Student: The site on this target, a 7,8-dihydroneopterin aldolase from Bacillaceae, features a helix-borne leucine with two glutamates and a lysine close by.

The target sequence is MDKIHVKGMKFYGYHGLYPEENKLGQRYIVHLTIETDLSKAGKTDHMDNSIDYGRIYEVTKEIVEGRARKLVEALAEDIASQLFHAFPTINGINVEIEKPEAPIPGQFDAVGVEIYRENPL

The starting 65-residue minibinder is GEEEERREELREKKEFARKLSRDIIDVMRELRKNKDPRQREWVLAYIKKMLDYLAELLEEIEALQ

Structure prediction before any mutation:
């Protein structure tokens, strides 16, 4: 399956179970791999037959920078769900979310989750 | 133009840095009331990471001036 990649989208959000996370916020890094057929766009050289990276970014931004979720898993589910709604031709979506500043003692680059969802239709 | 966009970016970053600074101080004040050693350790680690981010923001502000 052909893929569109949108890697390293950087946002600031107030998600989390800790009250300190809800107050102080932190950075979120989102990586998307979107499964969709790109052959028509490639053969026709017309943007109308592809998916606009800018629109993907704006949908993702609205969710990550919107209302606070308790779990990053819920954030990832909402991103996938809203992208399927906005772009019905997507067959599948991989969502990875990183939290570099997560409130966990230790030295790491980030913690996070990665999910894959197929279009429910 | 370019100068107006730079001044706007600078203004926005300064406002954000001030808010982040106040929020860090508020979290530190509430931490003094927390007697759970494990929770104190986790919150202190979080504060340190966010102070590092604040330092990064301050460097960016300096570069825009």
């Amino acid at each position: 399956m052909d893929k569109i990649h949108v890697k390293g989208m950087k946002f600031y959000g107030y998600h989390g179970l800790y009250p300190e996370e809800n107050k102080l916020g932190q950075r979120y890094i989102v990586h998307l791999t979107i499964e969709t057929d790109l052959s028509k766009a490639g053969k026709t050289d017309h943007m109308d037959n592809s998916i606009d990276y800018g629109r993907i970014y704006e949908v993702t931004k609205e969710i990550v920078e919107g209302r606070a979720r308790k779990l990053v898993e819920a954030l990832a589910e909402d991103i996938a769900s809203q992208l399927f709604h906005a772009f019905p031709t997507i067959n599948g979506i991989n969502v990875e979310i990183e939290k570099p500043e997560a409130p966990i003692p230790g030295q790491f680059d980030a913690v996070g989750v990665e999910i894959y969802r197929e279009n429910p239709l | 133009g370019e100068e107006e966009e730079r001044r706007e970016e600078l203004r926005e970053k300064k406002e954000f840095a001030r808010k982040l600074s106040r929020d860090i101080i508020d979290v530190m004040r509430e931490l003094r009331k927390n007697k759970d050693p494990r929770q104190r350790e986790w919150v202190l680690a979080y504060i340190k990471k966010m102070l590092d981010y604040l330092a990064e923001l301050l460097e960016e502000i300096e570069a825009l001036q």

How does the binder meet it?

Tutor: The binder's first helix lies along the target's K23 and L24. Its second also reaches target Y12, R27 and the loop around P103. All structures and binding outcomes here are computed, not measured.

Student: How does L20D/I24W rank against the starting design?

Tutor: Far below it in predicted binding. Both first-helix positions originally touch target L24. The tryptophan still does, but the aspartate has no stable partner, and binder D23 loses its salt bridge to target K23. Charge or bulk may disrupt this nonpolar patch.

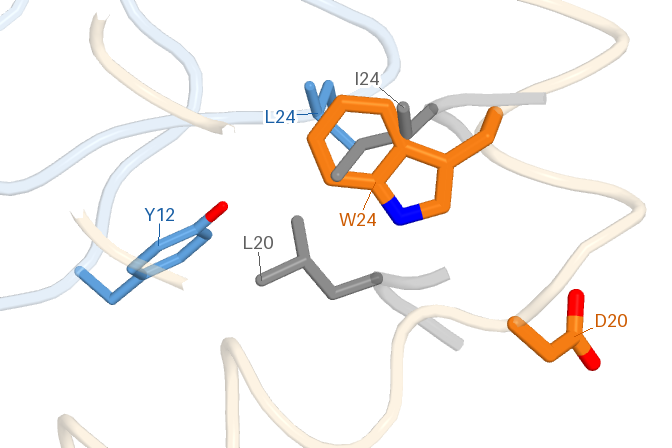
L20D/I24W is shown near target Y12 and L24, with old side chains gray, new ones orange and target residues blue. Only one of the repeated predictions is pictured each time, with dashes for its possible hydrogen bonds; only those that persist from model to model count as bonds in the text.

Student: Is V27I likely to hurt the interaction?

Tutor: No, it probably stays the same. The larger side chain keeps target E20 and adds L24, while binder D26 loses its salt bridge to target K23, perhaps an even trade.

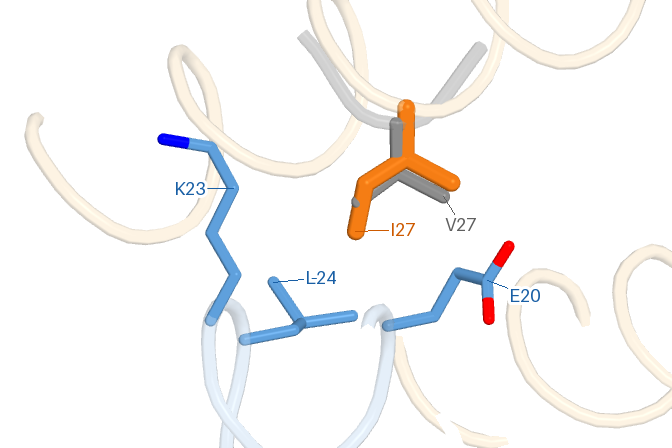
V27I is shown with target E20, K23 and L24.

Student: Is K49M/E56R a stronger or weaker binder?

Tutor: Weaker, by prediction. On the second helix, K49 touches target E101 and F108 and hydrogen-bonds to the I104 backbone. Methionine packs along that loop but cannot donate the bond. R56 pairs with target E101, yet puts positive charge beside target R27, formerly E56's salt-bridge partner. Either change could be costly.

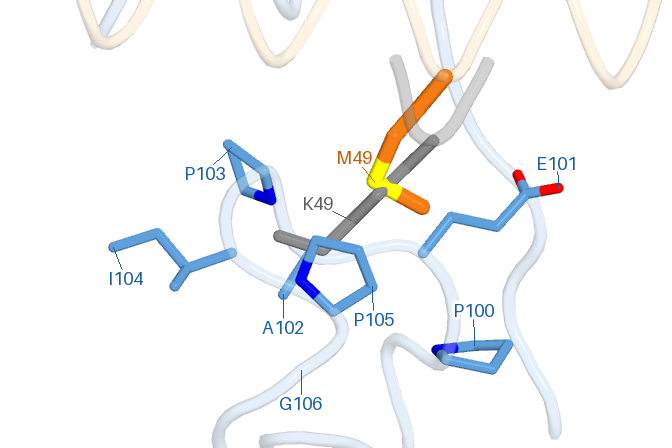
K49M is shown beside the target loop from P100 to G106.

Student: Should L20R/V43A keep, gain or lose binding?

Tutor: It is expected to lose some. R20 still touches target L24 and adds hydrogen bonds to its backbone and to target Y12 and Y14. A43, like the valine, meets target E20. However, binder D23 and I24 lose contact with target L24, which may outweigh the new bonds.

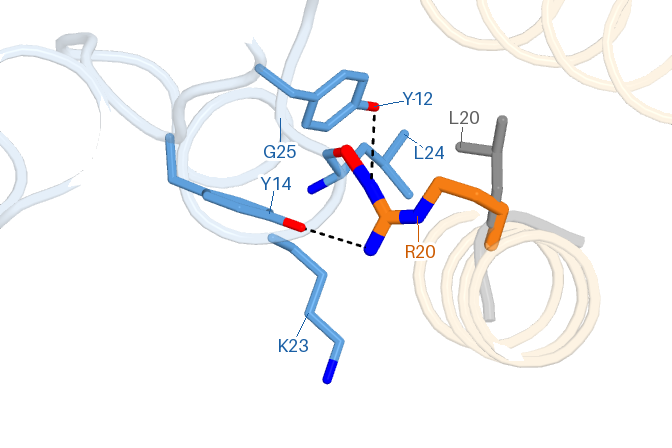
L20R is shown with target Y12, Y14 and L24.

Student: Which binds more strongly, Y46T/K49E or the best design so far?

Tutor: The existing design, by a wide predicted margin. The variant has no reliable placement, so only the old contacts offer clues. Binder Y46 spans target E20, E21, L24, E101 and P103, probably too much for threonine to cover. K49E would put negative charge beside target E101.

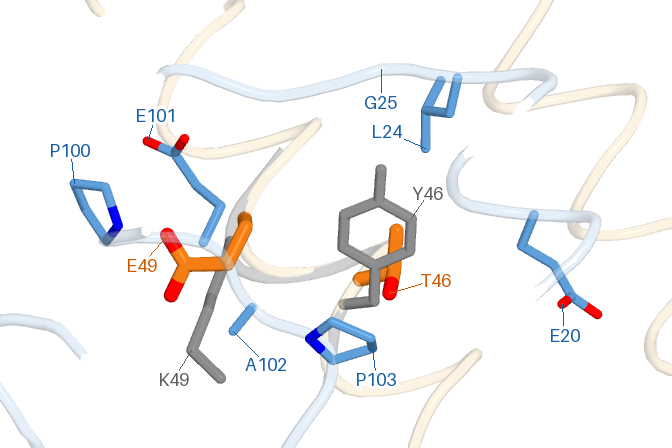
Y46T/K49E is overlaid on the earlier pose near target E20, L24, E101 and P103.

Student: Where does D23N/D26E rank?

Tutor: Level with the best design so far in the prediction. Both aspartates form salt bridges to target K23. E26 preserves one, and N23 hydrogen-bonds to that lysine's backbone instead, which apparently suffices.

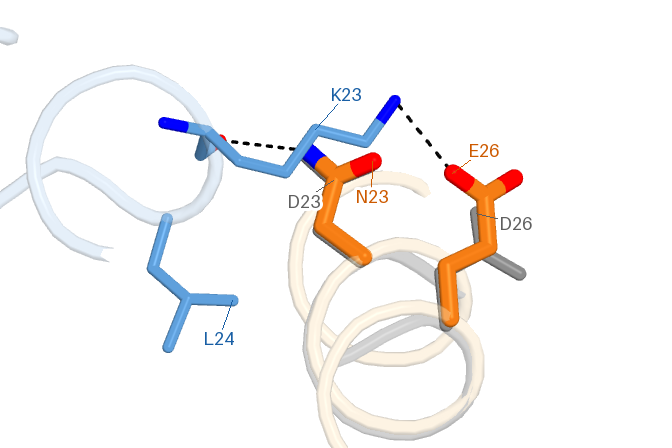
D23N/D26E is shown with target K23 and L24.

Student: Would E41Y hurt?

Tutor: No, predicted binding holds steady. Glutamate and tyrosine both rest against target P105, so this second-helix position seems undemanding.

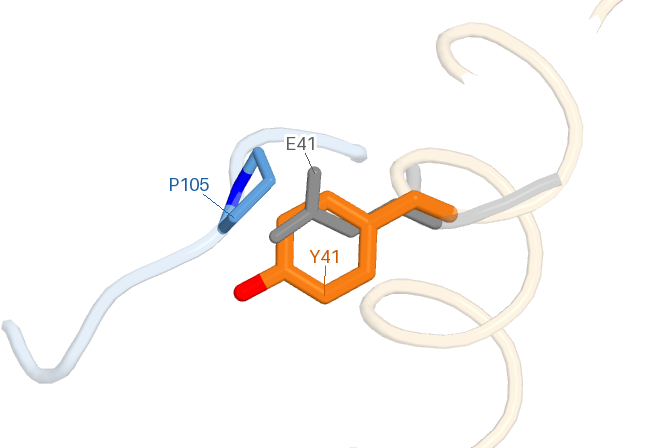
E41Y is shown beside target P105.

Student: Is V27P/K49L stronger or weaker?

Tutor: It is modelled as far weaker, with no dependable docking arrangement. Proline may distort the first helix where valine meets target E20, and leucine cannot supply K49's hydrogen bond to the target loop.

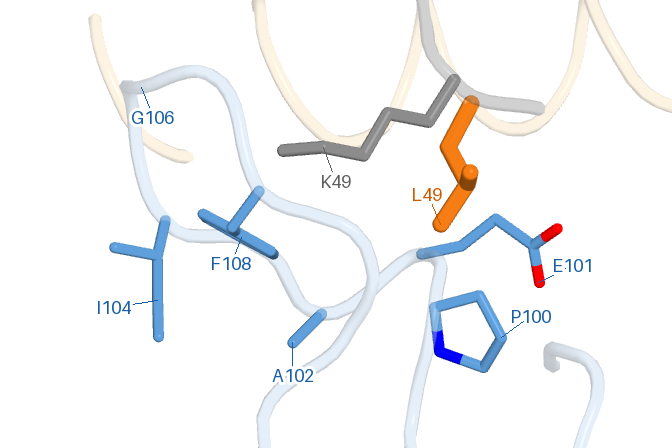
K49L is overlaid on the earlier pose near target E101, I104 and F108.

Student: Does V43Y keep, gain or lose binding?

Tutor: It likely loses binding. Tyrosine keeps the valine's contact with target E20 and adds a hydrogen bond there. But binder L20 loses target L24, and binder Y46 loses target E101, so the ring may nudge the helices out of place.

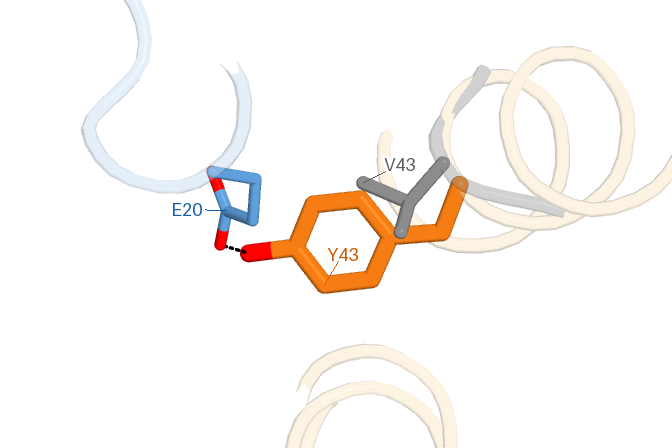
V43Y is shown with target E20.

Student: How about F16E/E56Y against the best design so far?

Tutor: The existing design appears much stronger, and the variant's position is uncertain. It replaces the nonpolar partner of target Y12 with a charge and removes the salt bridge to target R27. Their separate costs are unknown.

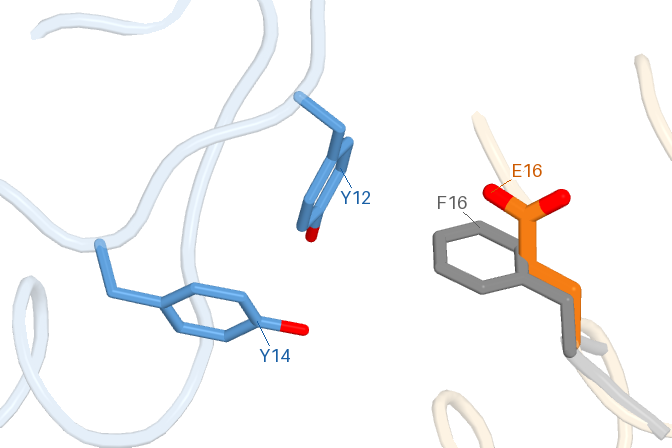
F16E is overlaid on the earlier pose near target Y12 and Y14.

Student: How does V27D/V43L rank?

Tutor: Far lower in predicted binding, without a trustworthy pose. Both valines sit against target E20. Aspartate might repel that glutamate, and leucine might crowd it.

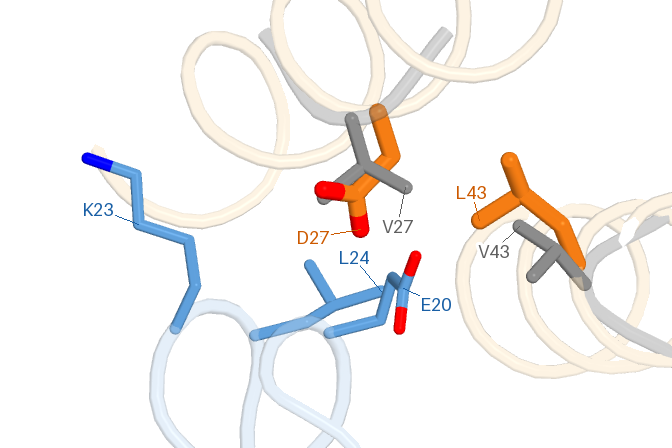
V27D/V43L is overlaid on the earlier pose near target E20, K23 and L24.

Student: Is Y46F likely to hurt?

Tutor: No, it should actually help, and it becomes the best design so far. Removing the hydroxyl sacrifices a hydrogen bond to the backbone of target G25, but the ring keeps its packing partners and adds target Q26. Burying a hydroxyl here may cost more than its bond repays.

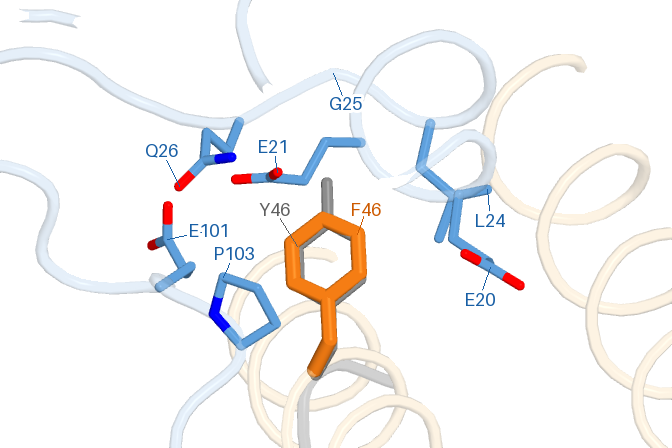
Y46F is shown among target E20, L24, G25, Q26, E101 and P103.

Student: Is V27A/F46Y stronger or weaker than that design?

Tutor: Weaker, the prediction says. The restored tyrosine hydrogen-bonds to the backbones of target E20 and G25. In the F46 design, V27 touches target E20, K23 and L24, whereas alanine reaches only E20. The result fits a preference for phenylalanine, though alanine may contribute.

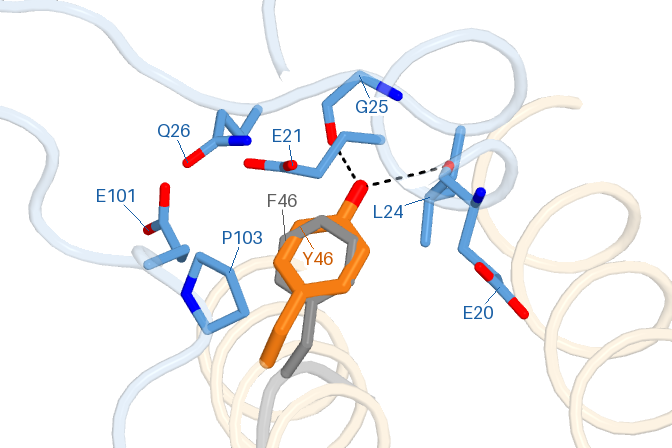
F46Y is shown among target E20, L24, G25, Q26, E101 and P103.

Student: Should W42R keep, gain or lose binding?

Tutor: It is likely to keep it. Tryptophan lies against target Y18 and P105. Arginine retains Y18, trades P105 for P103 and forms a salt bridge with target E20, plausibly compensating for the lost ring. The substitution is not adopted at this point.

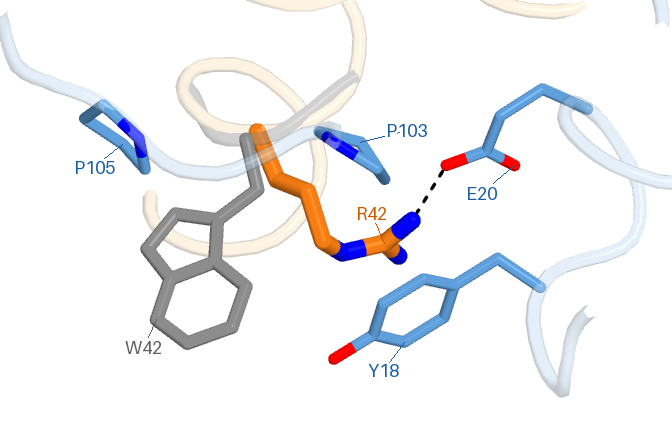
W42R is shown with target Y18, E20, P103 and P105.

Student: Which is stronger, I24L or the best design so far?

Tutor: Neither; they look equivalent in the prediction. Both side chains are nonpolar, match in size and touch the target's L24.

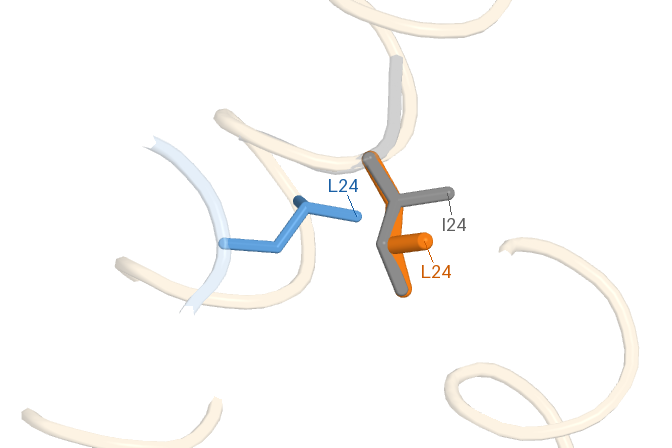
Binder substitution I24L is shown beside target L24.

Student: Where does F16L/W42R rank?

Tutor: Higher in predicted binding, so both substitutions are carried forward with F46. L16 meets target Y12 as phenylalanine did, and R42 again pairs with target E20. Binder L20 also regains target L24. Since W42R alone is neutral, the gain may come from F16L or from the combination.

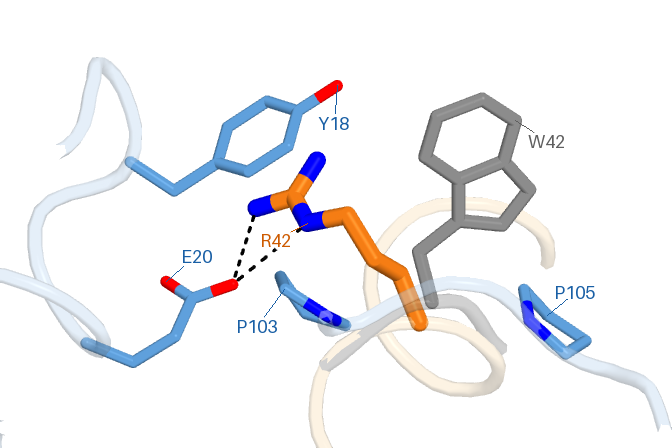
W42R is shown in this variant with target Y18, E20, P103 and P105.

Student: Would I24A hurt this design?

Tutor: Yes, it likely does. Alanine only grazes the target's L24, and binder M50 loses that leucine too. The short side chain probably leaves the patch underfilled.

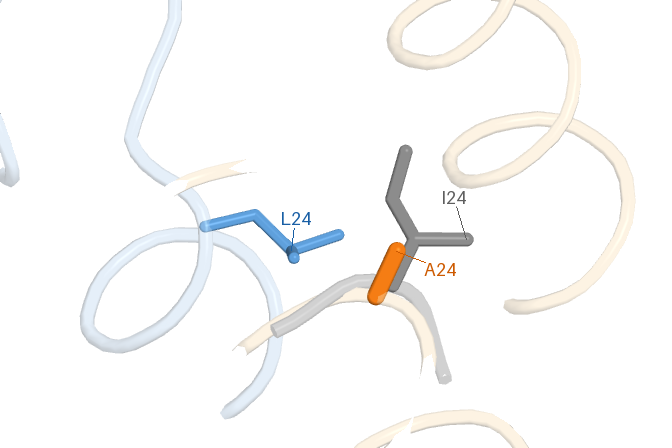
I24A is shown beside target L24.

Student: Is D23N alone stronger or weaker?

Tutor: Neither; predicted binding is about on par. A hydrogen bond to the backbone of target K23 again replaces the salt bridge, suggesting that this charge is dispensable.

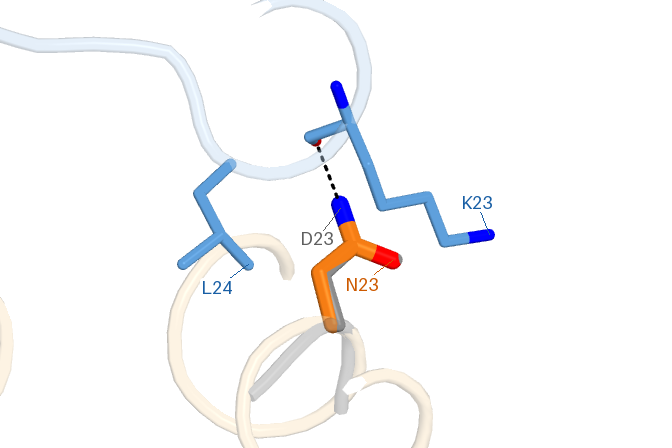
D23N is shown with target K23 and L24.

Student: Which design is best overall?

Tutor: The one carrying F16L/W42R/Y46F, with a confidently modelled interface and far better predicted binding than the start.

Its sequence is GEEEERREELREKKELARKLSRDIIDVMRELRKNKDPRQRERVLAFIKKMLDYLAELLEEIEALQ

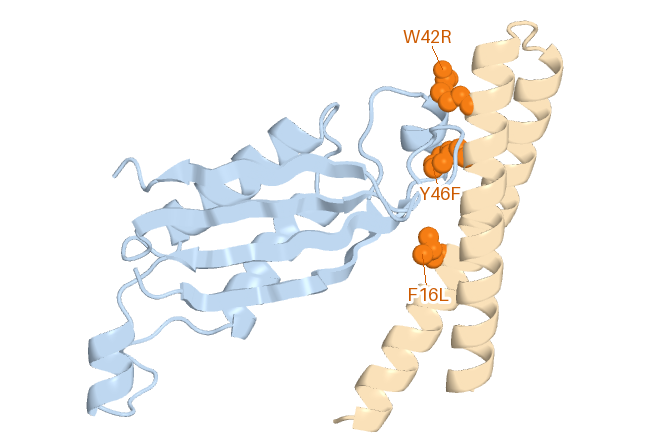
The final complex shows the target in pale blue and the binder in pale orange, with side chains that differ from the start as orange spheres.

Student: What does this target want from a binder?

Tutor: The predictions favor nonpolar cover for target L24, supplied by binder L20, I24, V27, F46 and M50. Position 46 does better with phenylalanine than tyrosine, position 24 suits isoleucine or leucine, and valine at 43 fares better than tyrosine. Binder L16 and Y53 cover target Y12.

Around that core, the favored design pairs binder D23 and D26 with target K23, R42 with target E20, and E56 with target R27, while binder K49 hydrogen-bonds to the target's loop backbone. Positions 23, 41 and 42 tolerate alternatives.

The predictions argue against shrinking position 24 or assuming that extra hydrogen bonds help. Charges at 16, 20 or 27, proline at 27, and replacing K49 or E56 also look risky, although that evidence comes only from paired substitutions.